A nanobody against a DUF4143 domain-containing protein

The surface covered by this nanobody comprised a short strand, the face of a nearby helix and the C-terminal tail of its target, a DUF4143 domain-containing protein from Janthinobacterium. All structures and outcomes here were computed, so they are plausible predictions that no experiment has checked.

Target sequence: MSAMILRSVAETLPRFAYRFANEVVLHEGMAQVLTEAGIEFQREVVAGPKDRFDFLIAPGIVIEAKIKGSLSQALTQIARYAARPDVTAVVLVTTRFWGNAGAKVDQLHGKPVRIIKLTGASF

Starting binder: EVQLVESGGGLVEAGGSLRLSCVASGLTLSSYSMAWFRQVPGQEREFVSHISASDGSTYYADSVKGRFTISRDNAKNAMYLQMNELKPDDTAVYYCAAWKFTDGAIPLSGTNGFWGQGTQVTVSS

Predicted structure:
């Protein structure tokens, strides 16, 4: 169940190019793509005083989107998410070049991780 | 069956103008986001211009801003690209594409939309 949904997310999101002037714009495009694919989600989920998930998909798949920063910074954040008992998998998507190299990381705290490069475009 | 058919391409001198048309059959374009892409042999397709399904807003690649204008005529079920001040670098096969469900993203493949066969534009110096 969770693995099928995770695969669907990871295969769907990279099929599009996204506006990415800021994270809000990127999130709006991602939400439209997920909705069209029939994938239910919640946005901007507050999970604790320091933790806000960009997207949450049952049963505990977290999506985090980055348009700036380093792989190291992003890994620190998603490792914190993966350590939570209520998180079953983490998808990290980014328009940054390191998204391709980061694809080698596939597990944190025993939870599946997918790091995916998205195509950003000016439109 | 759904078809998008481009027309209006041709040979034009640098500085000249062309108007491309994309006519749809088997679907009603007014409910679709539409875009023009172009491709030079051996290169990936390049985004040119987009018109939104939701509010009709238009967007352009930096390389064509101020020279190209995208428009839609719902009564004729058609989309157009007015290309002015053409440069040799504008030489390419131009494709129209349509998809129904999103303005925040453009499909990179045909899995989520419809594509035409393309029309050749050649700009001589």
């Amino acid at each position: 169940m969770s693995a099928m949904i995770l695969r669907s997310v990871a295969e769907t999101l990279p099929r599009f190019a996204y506006r990415f002037a800021n994270e809000v714009v990127l999130h709006e495009g991602m939400a439209q793509v997920l909705t069209e694919a029939g994938i239910e989600f919640q946005r901007e989920v507050v999970a604790g005083p320091k933790d806000r998930f960009d997207f949450l998909i049952a049963p505990g798949i977290v999506i985090e989107a980055k348009i700036k920063g380093s792989l190291s910074q992003a890994l620190t954040q998603i490792a914190r998410y993966a350590a939570r008992p209520d998180v079953t998998a983490v998808v990290l998507v980014t328009t940054r070049f390191w998204g391709n190299a980061g694809a080698k990381v596939d597990q944190l705290h025993g939870k599946p991780v997918r790091i995916i490069k998205l195509t950003g475009a000016s439109f | 069956e759904v078809q998008l058919v481009e027309s209006g391409g041709g040979l034009v001198e640098a500085g000249g103008s062309l108007r491309l048309s994309c006519v749809a059959s088997g679907l009603t374009l007014s409910s679709y986001s539409m875009a023009w892409f172009r491709q030079v042999p051996g290169q990936e397709r390049e985004f040119v211009s987009h018109i939104s399904a939701s509010d009709g807003s238009t967007y352009y690649a930096d390389s064509v801003k101020g020279r190209f204008t995208i428009s839609r005529d719902n009564a004729k079920n058609a989309m157009y690209l007015q290309m002015n001040e053409l440069k040799p670098d504008d030489t390419a096969v131009y494709y129209c594409a349509a998809w129904k469900f999103t303005d925040g993203a453009i499909p990179l493949s045909g899995t989520n939309g419809f594509w035409g066969q393309g029309t050749q534009v050649t700009v001589s110096s």

Residues are numbered sequentially along each chain, without an antibody numbering scheme. The binder's CDR3 loop ran along the target's Arg15 to Tyr18 and reached Gln32 and Glu36 on the helix, while CDR2 met the target's Arg19 and Phe123. Mutations always refer to the binder. Each mutant was made from, and compared with, the current lead, initially the starting binder.

The mutation p.Phe101Leu replaced a CDR3 ring lying against the target's Phe16 and Glu36. Once it was introduced, predicted binding was about the same, and the lead stayed. Leucine only grazed those residues, suggesting that the ring had contributed little.

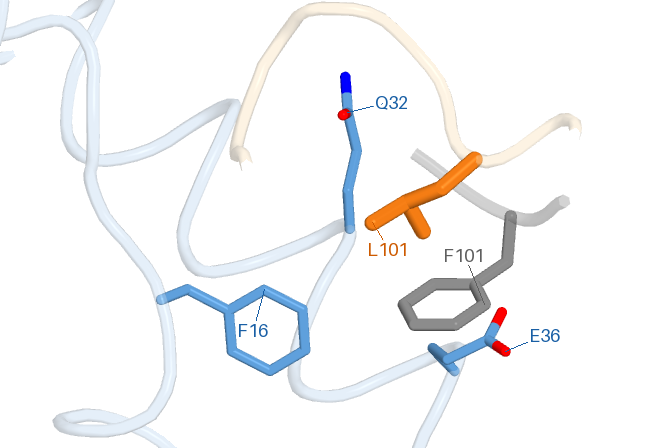
The p.Phe101Leu site near the target's Phe16, Gln32 and Glu36, with the old side chain gray, the new one orange and target residues blue. Dashes in these pictures mark polar contacts in a single prediction; the discussion ignores those that don't recur across predictions.

In p.Thr111Ile, the CDR3 threonine had only brushed the target's Arg15. This mutant was predicted to associate about as readily as the current lead and was not kept. Isoleucine reached the target's Phe16, but that nonpolar contact brought no evident benefit.

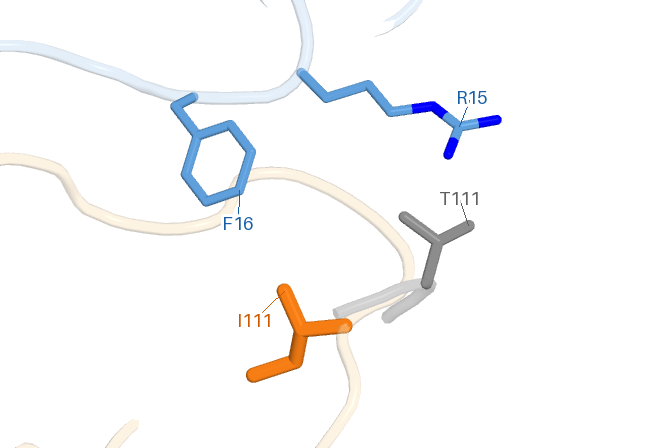
The p.Thr111Ile site with the target's Arg15 and Phe16.

The mutation p.Leu108Asp changed a CDR3 residue that shared a backbone hydrogen bond with the target's Arg15 and nestled against Arg15, Phe16, Ala17 and Thr119. With it, modelled association deteriorated sharply, and no reliable binding arrangement emerged. Burying a carboxylate in this largely nonpolar spot was probably costly, even beside an arginine.

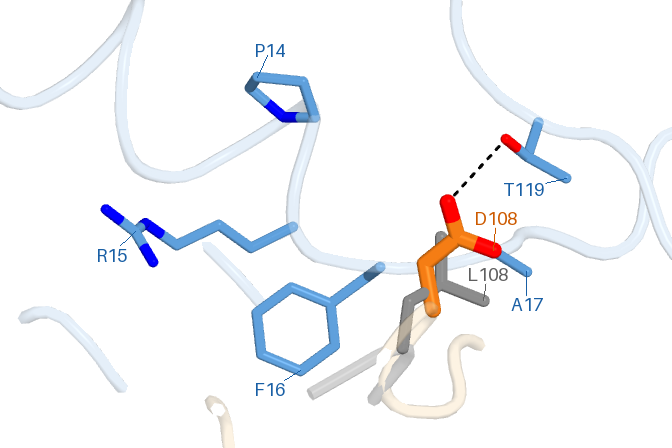
The p.Leu108Asp site among the target's Arg15, Phe16, Ala17 and Thr119.

With p.Phe101Ser, the ring beside the target's Phe16 and Glu36 gave way to a small hydroxyl side chain. The binder became tighter in the prediction, and this mutant became the lead. Ser101 hydrogen-bonded to Glu36, and the binder's Ser57 gained a hydrogen bond to the target's Arg19. These polar contacts may have outweighed the lost packing.

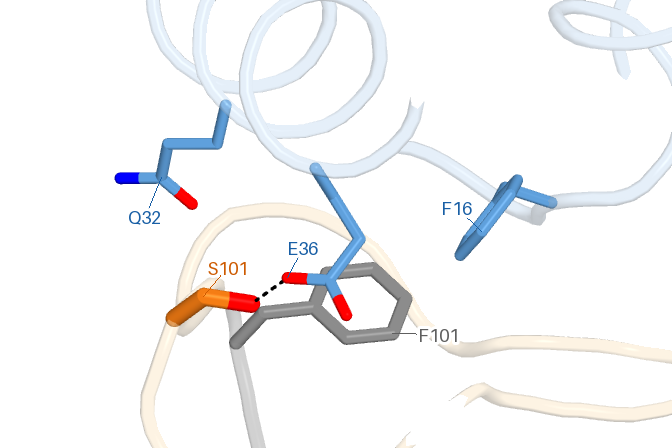
The p.Phe101Ser site with the target's Phe16, Gln32 and Glu36.

The mutation p.Ser57Phe replaced that CDR2 serine, the partner of the target's Arg19. The mutant was expected to associate less readily and was dropped. The ring settled against the target's Phe123, which in this setting apparently did not repay the lost hydrogen bond.

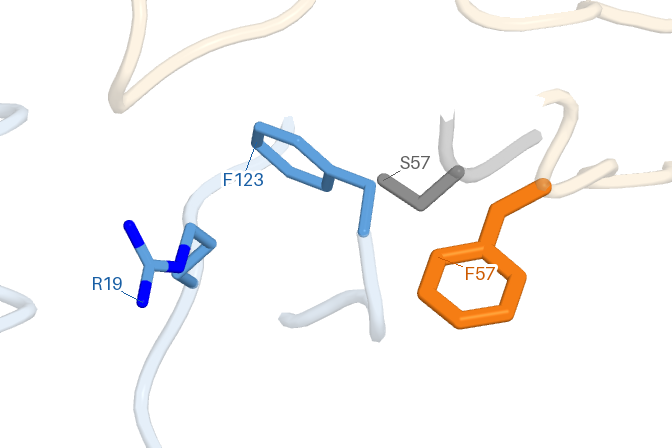
The p.Ser57Phe site with the target's Arg19 and Phe123.

In p.Gly104Asn, a side chain was added to a CDR3 glycine whose backbone hydrogen-bonded to the target's Gln32. Predicted association deteriorated greatly, and the complex could not be modelled with confidence. The loop, as it then lay, may have needed glycine's compactness or flexibility.

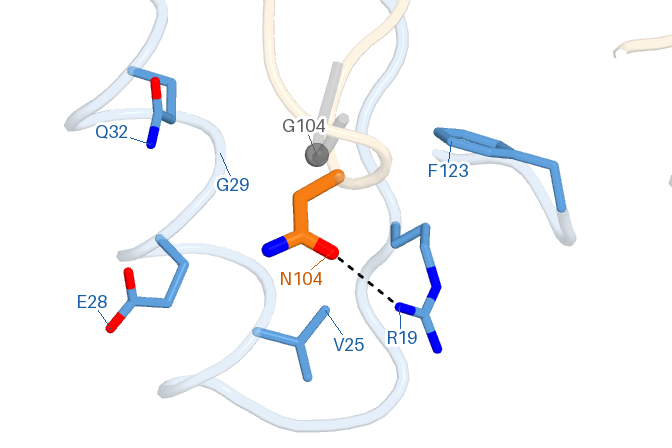
The p.Gly104Asn site near the target's Arg19, Val25, Glu28 and Gln32.

The mutation p.Ala105Ile enlarged a CDR3 residue resting on the target's Phe16 and Tyr18. Once it was introduced, the binder was predicted to be weaker. Isoleucine additionally reached Gly29, Gln32 and Val33 on the helix, but the binder's Ser57 and Gly104 lost their hydrogen bonds to Arg19 and Gln32. The extra bulk probably displaced this version of the loop.

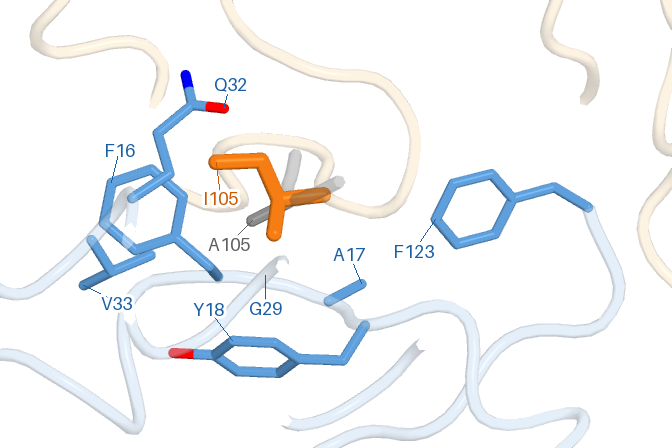
The p.Ala105Ile site among the target's Phe16, Tyr18, Gly29, Gln32 and Val33.

The mutation p.Ile106Val shortened a CDR3 residue that paired backbone to backbone with the target's Ala17 and leaned on Phe123. The mutant associated less readily in the model and was discarded. Valine preserved both interactions, so the contacts did not explain the decline.

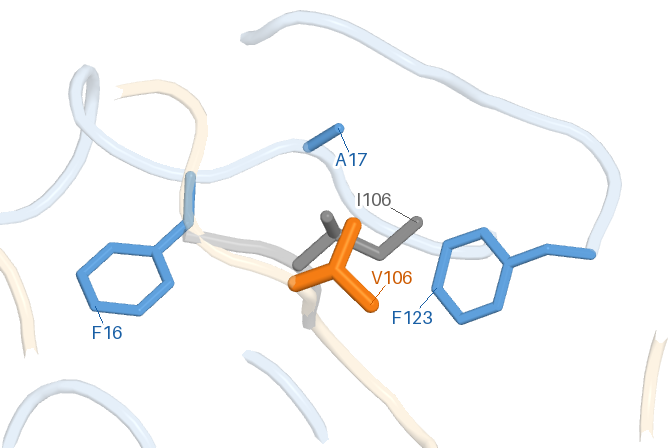
The p.Ile106Val site with the target's Phe16, Ala17 and Phe123.

The mutant p.Thr58Ser/p.Tyr59Ile/p.Gly104Trp/p.Asn112Met altered both loops. In CDR2, Thr58 had grazed the target's Phe123, and Tyr59 had lain against Ala121 and Phe123. In CDR3, Gly104 had bonded to the target's Gln32, and Asn112 had skimmed Glu36. Predicted association deteriorated severely, leaving no trustworthy complex. Crowding by tryptophan or loss of the tyrosine ring was plausible, but neither was isolated.

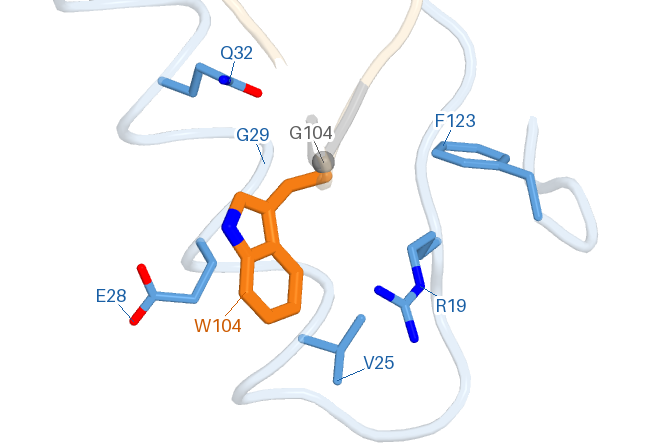
The p.Gly104Trp site of this mutant near the target's Arg19, Val25, Glu28 and Gln32.

In p.Ser57Phe/p.Asp103Ser/p.Gly104Asn/p.Ile106Val, Ser57 had bonded to the target's Arg19, the backbones of Asp103 and Gly104 to Gln32, and Ile106 had met Ala17 and Phe123. Once these mutations were introduced, the binder became tighter in the model, and all were carried forward.

The backbones of Ser103 and Asn104 now bonded to the target's Arg19. Asn104 also hydrogen-bonded to Glu28 and the Val25 backbone, while Phe57 lay against Arg19 and Ala121. Val106 kept the Ala17 pairing but left Phe123. Three of these mutations had each fared worse alone, so their value appeared to depend on a rearranged loop. Since p.Asp103Ser was never tested separately, it could not take the credit.

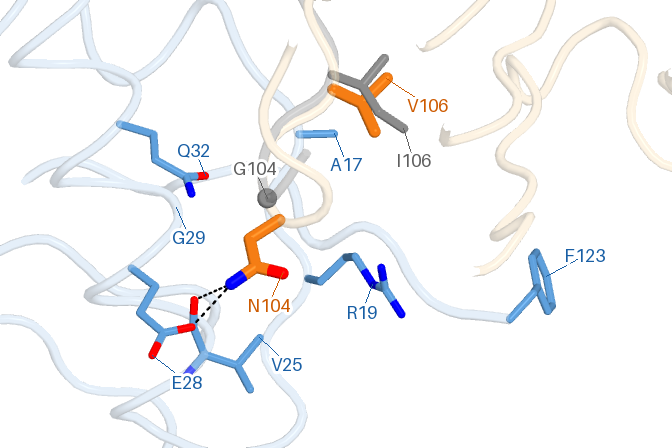
The p.Gly104Asn and p.Ile106Val sites with the target's Ala17, Arg19, Val25, Glu28 and Phe123.

The mutation p.Val106Leu changed the residue paired with the target's Ala17 backbone. The mutant was predicted to associate far less readily and had no dependable placement on the target. Valine and isoleucine both branch at the beta carbon, which favors an extended backbone, and leucine may have supported the pairing less well.

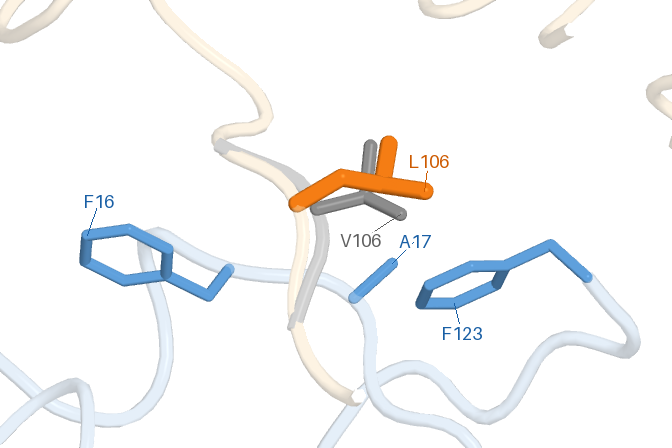
The p.Val106Leu site with the target's Phe16, Ala17 and Phe123.

In p.Phe57Leu/p.Ser103Thr/p.Ala105Ser, Phe57 had covered the target's Arg19 and Ala121, the Ser103 backbone had bonded to Arg19, and Ala105 had touched Phe16, Tyr18 and Gly29. Modelled association fell steeply, with no credible bound structure. Losing the ring or placing a hydroxyl in a nonpolar hollow could have contributed, though the effects were inseparable.

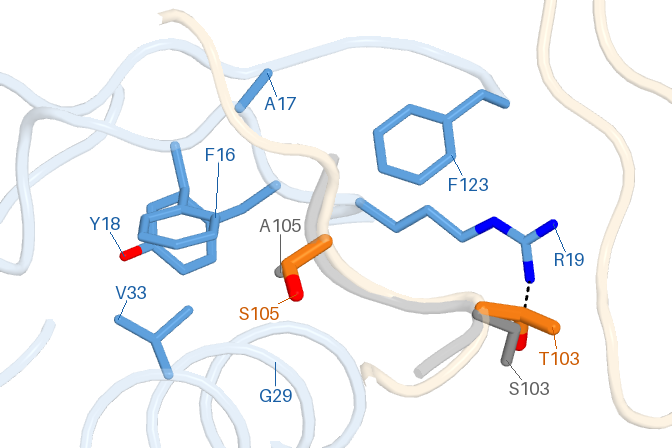
The p.Ala105Ser and p.Ser103Thr sites near the target's Phe16, Tyr18, Arg19 and Gly29.

The mutation p.Phe57Gln exchanged only the ring over the target's Arg19 and Ala121. The binder became much weaker in the prediction, and its position was uncertain. An aromatic face can stack against arginine, and the rearranged interface may have come to rely on such packing.

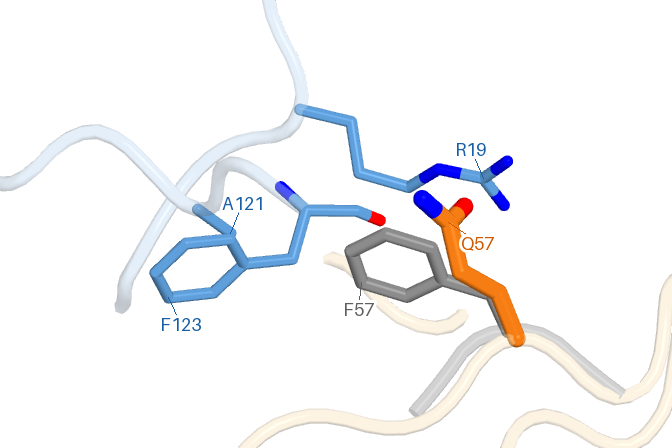
The p.Phe57Gln variant laid onto the earlier design's pose, with the target's Arg19, Ala121 and Phe123.

In p.Gly110Pro, the CDR3 glycine had made only glancing contact with the target's Arg15. This mutant was predicted to associate more readily and became the lead. Proline touched Arg15 just as lightly, so contacts offered no explanation. Its ring may have stiffened the loop in a suitable shape.

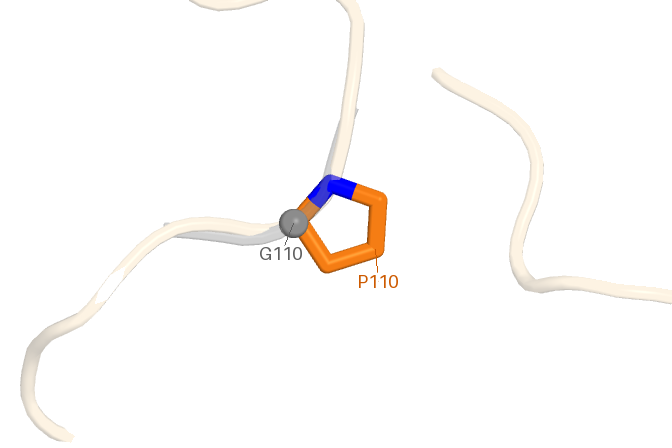
The p.Gly110Pro site, with no target residue close enough to be drawn.

In p.Phe57Ile/p.Ser103Thr/p.Asn104Leu/p.Pro107Leu, Phe57 had rested on the target's Arg19 and Ala121, Ser103 had bonded to Arg19, Asn104 to Arg19, Val25 and Glu28, and Pro107 had touched Phe16. Computed association deteriorated greatly, and no convincing complex remained. Leucine could not reproduce asparagine's side-chain hydrogen bonds, but any of the mutations might have been responsible.

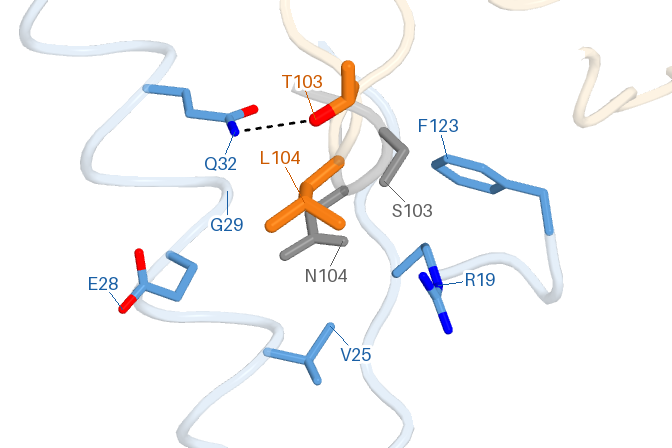
The p.Asn104Leu and p.Ser103Thr sites near the target's Arg19, Val25, Glu28 and Gln32.

The mutation p.Leu108Ile moved a branch in the side chain seated among the target's Arg15, Phe16, Ala17 and Thr119. Once it was introduced, the binder was predicted to be far weaker. Local contacts persisted, and the binder's Ser109 gained one with Arg15. However, the binder's Asp55 lost its salt bridge to Arg19, and Phe57 left Ala121. The altered shape may have tilted the binder enough to disturb CDR2.

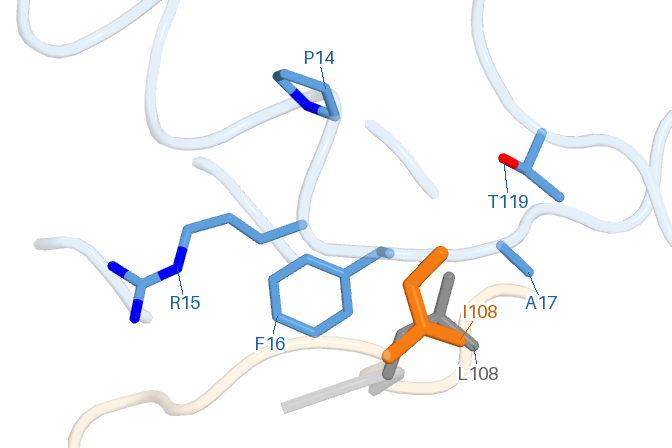
The p.Leu108Ile site among the target's Arg15, Phe16, Ala17 and Thr119.

In p.Ser101Leu/p.Thr102Ser/p.Ala105Ile, Ser101 by then only grazed the target's Glu36, Thr102 lay against Gln32, and Ala105 touched Phe16, Tyr18 and Gly29. The mutant was predicted to associate more readily and became the lead.

Leu101 leaned on Glu36, Ser102 bonded to Gln32 through backbone and side chain, and Ile105 extended to Gln32 and Val33. Elsewhere, the binder's Phe57 reached Ser122 and its Pro110 backbone bonded to Arg15, although Asn104 lost its bond to Val25. The rearranged loop perhaps accommodated the isoleucine that had fared worse earlier, but individual contributions were unknown.

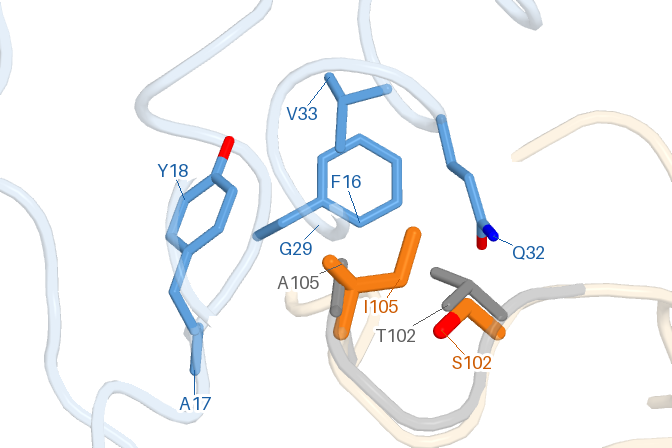
The p.Ala105Ile and p.Thr102Ser sites with the target's Phe16, Tyr18, Gln32 and Val33.

This mutant was the best overall, with a confidently modelled interface and far better predicted binding than the start. It carried p.Ser57Phe/p.Phe101Leu/p.Thr102Ser/p.Asp103Ser/p.Gly104Asn/p.Ala105Ile/p.Ile106Val/p.Gly110Pro.

Final binder: EVQLVESGGGLVEAGGSLRLSCVASGLTLSSYSMAWFRQVPGQEREFVSHISASDGFTYYADSVKGRFTISRDNAKNAMYLQMNELKPDDTAVYYCAAWKLSSNIVPLSPTNGFWGQGTQVTVSS

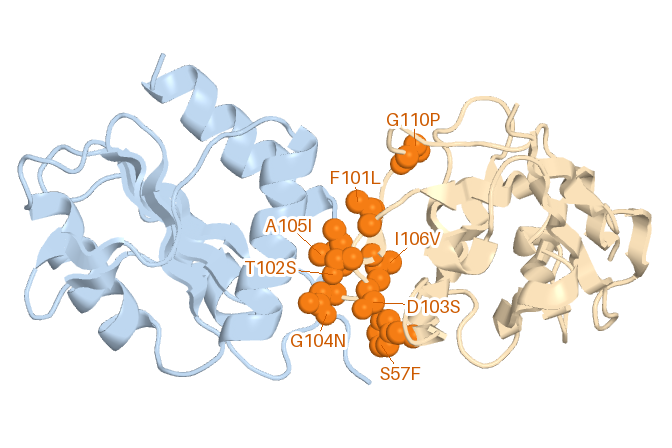
The final complex, with the target pale blue, the binder pale orange and side chains differing from the start as orange spheres.

For this target, the predictions favored a CDR3 whose backbone at 104, 106 and 108 paired with the target's Arg19, Ala17 and Arg15. They favored leucine specifically at binder position 108, a beta-branched residue at 106 and proline at 110. In the final arrangement, isoleucine at 105 filled the nonpolar hollow between strand and helix, and small polar residues at 102 to 104 supplied hydrogen bonds to the target's Gln32 and Arg19. CDR2 met Arg19 with an acid at 55 and an aromatic ring at 57. Binder positions 101 and 111 appeared more tolerant.

The predictions argued against aspartate or isoleucine at 108, leucine at 106, and giving up the ring at 57 once the loop had rearranged. Phe57, Asn104, Ile105 and Val106 were favored only in combination, so none should be expected to help when transplanted alone.